# Antibody variants against a dinitrogenase iron-molybdenum cofactor biosynthesis domain-containing protein

Target sequence: MRPTIVLLSPPQDHQRIAMRIQNAGIYTQGATSDRLDRGEYRFGVDTSEGVLRGFDKDELDEISHRFDGGFQAILLEYSGVRCIRGLLRAILQGASGLLDTNYGELVEYEEVLARFLREPLWDWRSTAAG

Starting antibody Fv: VH: QVQLQESGPGLVKPSETLSLTCTVSGFFLSRIQIHWVRQAPGKGLEWLGVILDLELPVYNTPFTSRLTISVDTSKNQFSLKLSSVTAADTAVYYCARGVFRILLHWGQGTLVTVSS VL: EIVLTQSPDFQSVTPKEKVTITCRASQSVGKSLHWYQQKPDQSPKLLIKHATILASGIPSRFSGSGSGTDFTLTINSLEAEDAATYYCQQSPSWPFTFGQGTKLEIK

All structures and effects on binding described here were computed predictions, not measurements.

## The second heavy and light chain loops

The first mutant carried H:D53N (numbering is sequential along each chain; H: and L: mark the antibody chains, and target residues have no prefix). In CDR-H2, H:Asp53 had rested against Tyr103. In the computational screen, the edit was predicted to strengthen binding, and the mutant became the parent sequence. Asparagine kept the packing and added a hydrogen bond to Tyr103, while H:Arg31 traded its links to Asp100 and Asn102 for one to the Gly54 backbone. A neutral amide probably suited the aromatic neighbor better than a carboxylate, which is costly to shield from water.

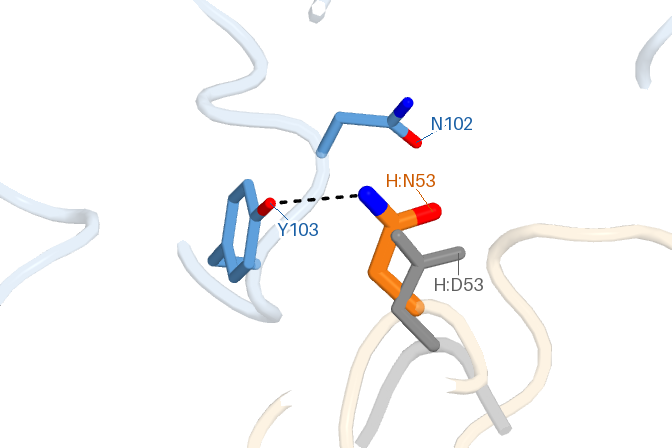
H:D53N beside Asn102 and Tyr103, with the old side chain gray, the new one orange and target residues blue. These views use one predicted model apiece and draw its polar contacts as dashes; the description keeps to bonds found in a majority of the models.

H:L52I altered the adjacent leucine, which also lay against Tyr103. When it was modeled, the complex was about as stable as before, and the parent sequence was kept. Isoleucine still met Tyr103, although H:Asn53 and H:Leu56 lost their packing there and H:Arg31 returned to its earlier partners. Either hydrophobic isomer apparently served.

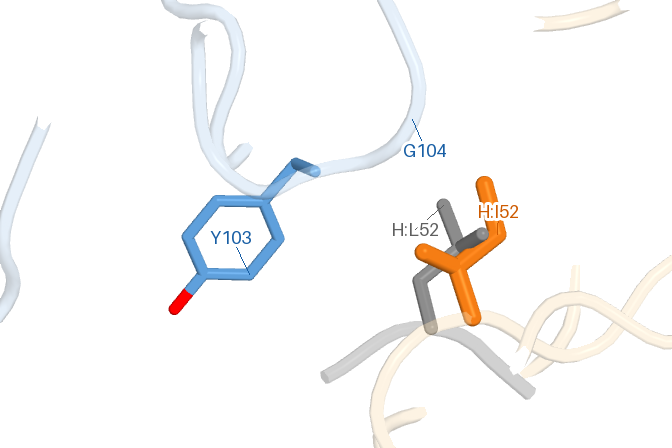
H:L52I with Tyr103 and Gly104 of the target.

In CDR-L2, L:H50K replaced a histidine that was hydrogen-bonded to Glu62. Predicted binding was on par with that of the parent sequence, so histidine stayed. Lysine lost the bond and sat near the similarly charged Arg66. These contacts did not explain why the edit was tolerated.

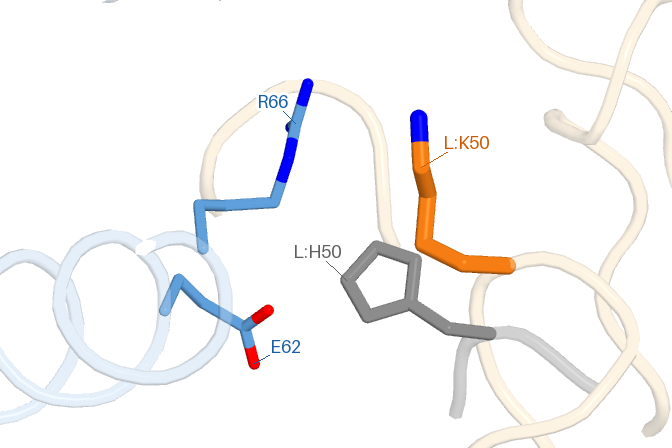
L:H50K with Glu62 and Arg66 of the target.

## CDR-H1 and the contacts around Tyr103

H:I32A shortened a CDR-H1 residue that had no persistent contact with the target. The screen predicted stronger binding, and the edit was carried forward. Alanine made no lasting contact either, but H:Phe28 now settled against Gly54, Phe55 and Asp56, and H:Arg31 released the Gly54 backbone. The effect was probably indirect, with the smaller side chain letting the loop sit differently.

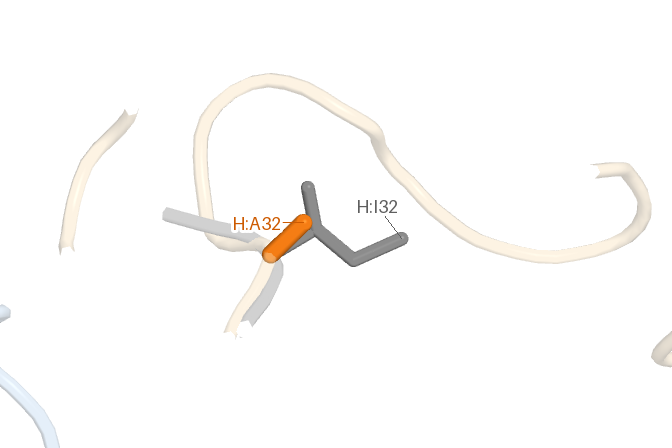
H:I32A, with no target residue near enough to be drawn.

H:E55G removed a CDR-H2 side chain that both leaned on Tyr103 and hydrogen-bonded to it. The stability of the modeled complex was essentially unaffected, and the edit was set aside. Glycine had no regular target partner, and H:Asn53 also lost its hydrogen bond to Tyr103, suggesting that neither bond was essential.

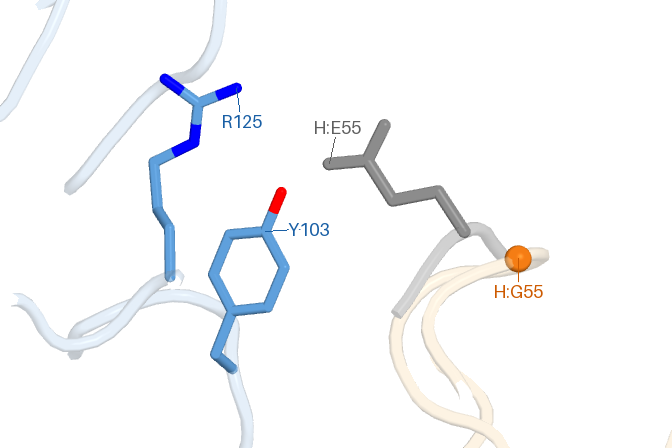
H:E55G with Tyr103 and Arg125 of the target.

H:N53D restored aspartate where asparagine had been packed against Tyr103 and hydrogen-bonded to it. Computed binding was worse than that of the parent sequence, which retained asparagine. Aspartate kept the packing but not the bond. Since H:E55G had lost that same bond without evident cost, the negative charge at H:53 may have mattered more than the bond itself.

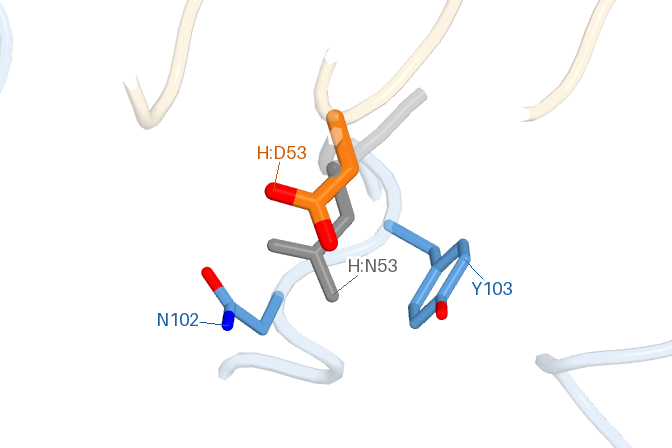
H:N53D with Asn102 and Tyr103 of the target.

## CDR-H3 and CDR-H2

In CDR-H3, H:L104I changed a leucine that lay against Asp58. The screen predicted little change in binding, and leucine remained. Isoleucine no longer held that contact, and H:Val58 lost its packing against Thr127. Both contacts therefore seemed to contribute little.

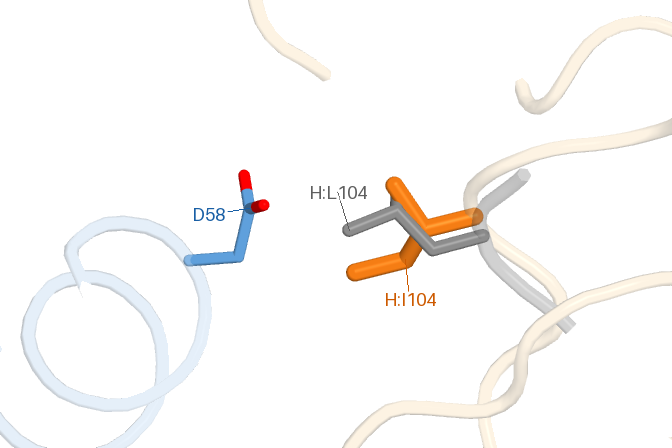
H:L104I with Asp58 of the target.

H:E55I put a hydrophobic side chain in place of the glutamate that packed and hydrogen-bonded with Tyr103. Once modeled, the complex was neither clearly stabilized nor destabilized, and the parent sequence stood. Isoleucine kept only the packing, while H:Asn53 gained a hydrogen bond to the Asn102 backbone. Together with the glycine mutant, this suggested a permissive position.

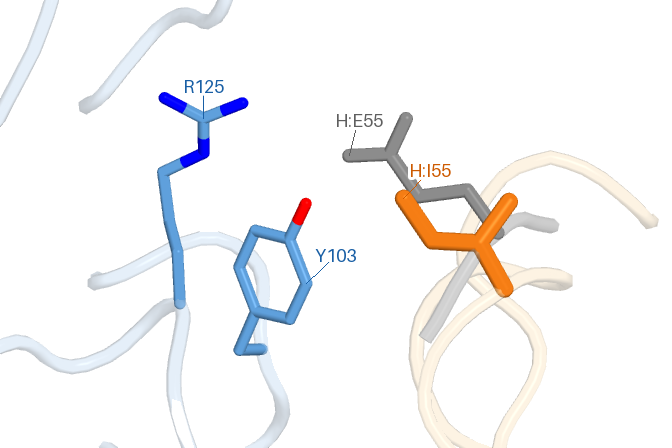
H:E55I with Tyr103 and Arg125 of the target.

H:R97Q neutralized a CDR-H3 arginine that formed salt bridges with Asp56 and Asp58. Expected binding was comparable to that of the parent sequence, and arginine was kept. Glutamine only grazed Asp58, but H:His105 gained a hydrogen bond to that residue. The new bond may have compensated, and exposed salt bridges often yield little net energy because water competes for both partners.

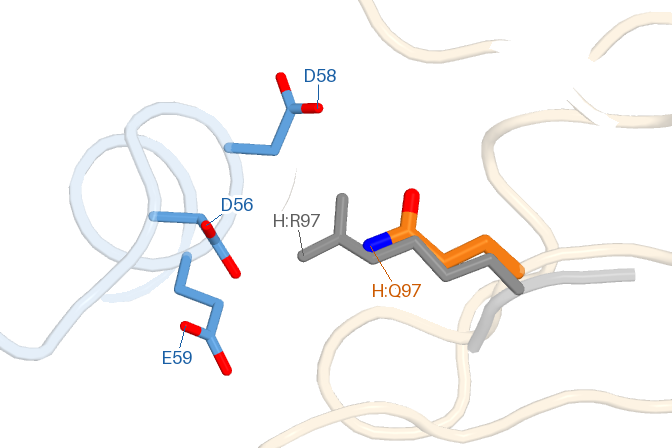
H:R97Q with Asp56, Asp58 and Glu59 of the target.

H:R101S shortened another CDR-H3 arginine, which lay along Gly104 and Glu105, paired with the charge of Glu105 and hydrogen-bonded to the Gly130 backbone. In the screen, binding was predicted to stay about the same, and the edit was not adopted. Serine replaced those contacts with a hydrogen bond to the Gly104 backbone, and H:Val58 parted from Thr127. A small polar residue apparently sufficed.

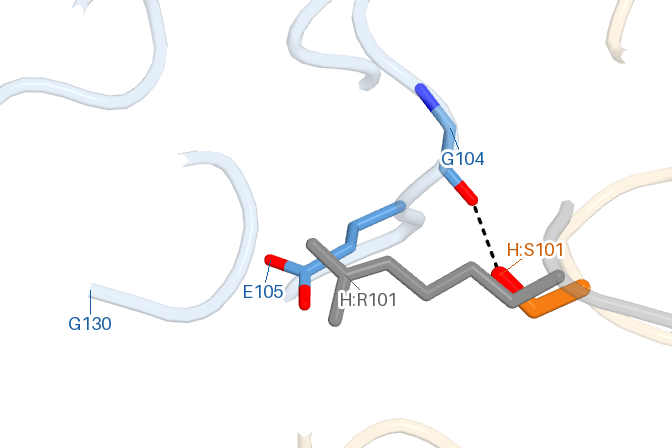
H:R101S with Gly104, Glu105 and Gly130 of the target.

## CDR-H1 and the surface around Asp56

H:F28M exchanged the CDR-H1 ring that covered Gly54, Phe55 and Asp56 for a flexible thioether. Modeling left the complex about equally stable, and phenylalanine stayed. Methionine covered the same residues, although H:Val58 again lost touch with Thr127. This surface seemed to accept nonpolar packing without requiring an aromatic ring.

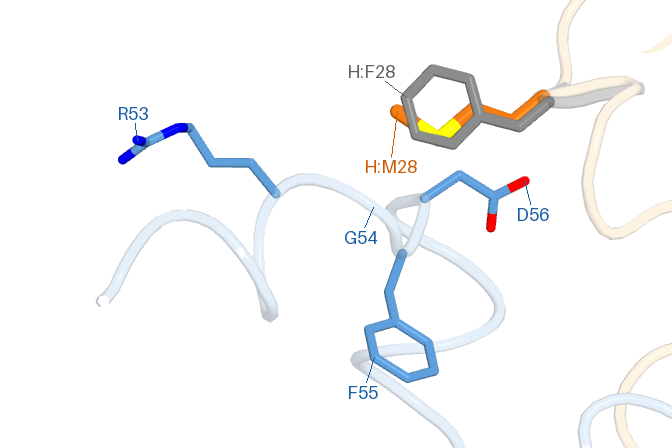
H:F28M with Arg53, Gly54, Phe55 and Asp56 of the target.

H:R97Y substituted tyrosine for the arginine bridging Asp56 and Asp58. Predicted binding fell below that of the parent sequence, and the edit was dropped. Tyrosine hydrogen-bonded to Asp56, and H:His105 to Asp58, but the salt bridges were gone. Because glutamine had been tolerated, lost charge alone was an unlikely cause; the bulky, rigid ring probably fitted this acidic patch less well.

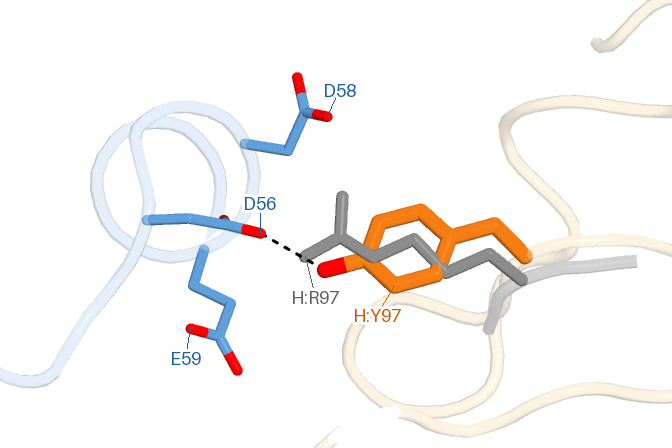
H:R97Y with Asp56, Asp58 and Glu59 of the target.

H:F28L placed a branched aliphatic residue where phenylalanine spanned Gly54, Phe55 and Asp56. The screen predicted essentially unchanged binding, and the parent sequence was retained. Leucine reached Phe55 and Asp56 but not Gly54, so the smaller footprint appeared to be enough.

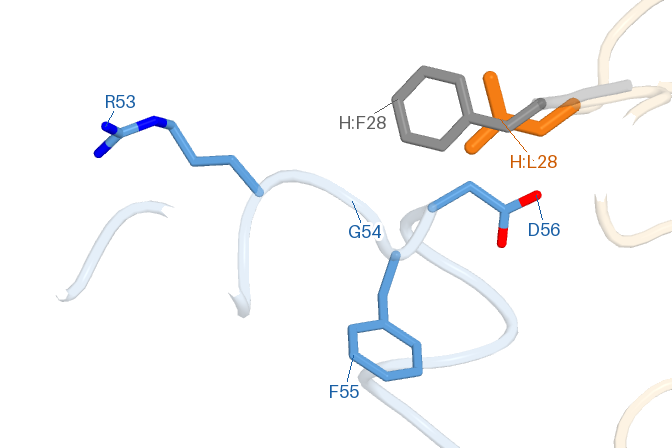
H:F28L with Arg53, Gly54, Phe55 and Asp56 of the target.

H:Q33E introduced a negative charge at a CDR-H1 glutamine that rested on Gly104. When this edit was modeled, the complex was stabilized, and the mutant became the parent sequence. Glutamate itself only brushed Gly104, but H:Arg101 gained a hydrogen bond to the Gly104 backbone and L:Ile53 came to lie against His65. The carboxylate may have helped position CDR-H3, although the contacts did not establish this.

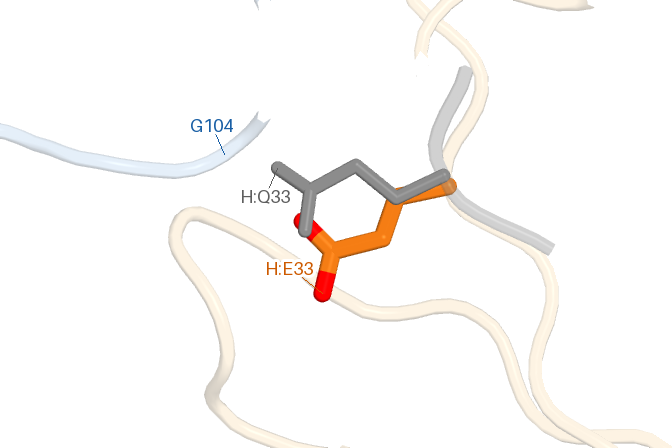
H:Q33E with Gly104 of the target.

## The interface as a whole

The best design overall carried H:I32A + H:Q33E + H:D53N. It was predicted to bind far better than the starting antibody, and its interface was modeled with confidence.

Final sequence: VH: QVQLQESGPGLVKPSETLSLTCTVSGFFLSRAEIHWVRQAPGKGLEWLGVILNLELPVYNTPFTSRLTISVDTSKNQFSLKLSSVTAADTAVYYCARGVFRILLHWGQGTLVTVSS VL: EIVLTQSPDFQSVTPKEKVTITCRASQSVGKSLHWYQQKPDQSPKLLIKHATILASGIPSRFSGSGSGTDFTLTINSLEAEDAATYYCQQSPSWPFTFGQGTKLEIK

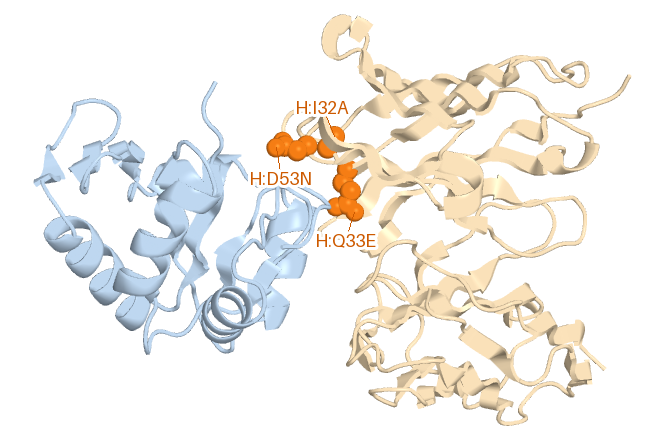
The final complex, with the target pale blue, the antibody pale orange and the side chains that differ from the start shown as orange spheres.

The predictions favored a hydrophobic center flanked by polar and charged groups. H:Phe100 contacted Phe55, Glu59, Glu62, Ile63, Asp100 and Leu106, with H:Val99 packed alongside. H:Arg31 formed salt bridges with Glu59 and Asp100, and L:Lys49 with Asp61 and Glu62. None of these antibody residues was varied, so their importance was inferred from contacts alone.

Among the tested positions, the predictions favored a neutral amide at H:53 against Tyr103, a small residue at H:32 and glutamate at H:33, the last two probably acting through their neighbors. Sizable nonpolar side chains served comparably at H:28 and H:52, as did arginine or glutamine at H:97, while H:55, H:101, H:104 and L:50 tolerated the replacements tried. The choices to avoid, by the same predictions, were aspartate at H:53, tyrosine at H:97 and the bulkier isoleucine at H:32.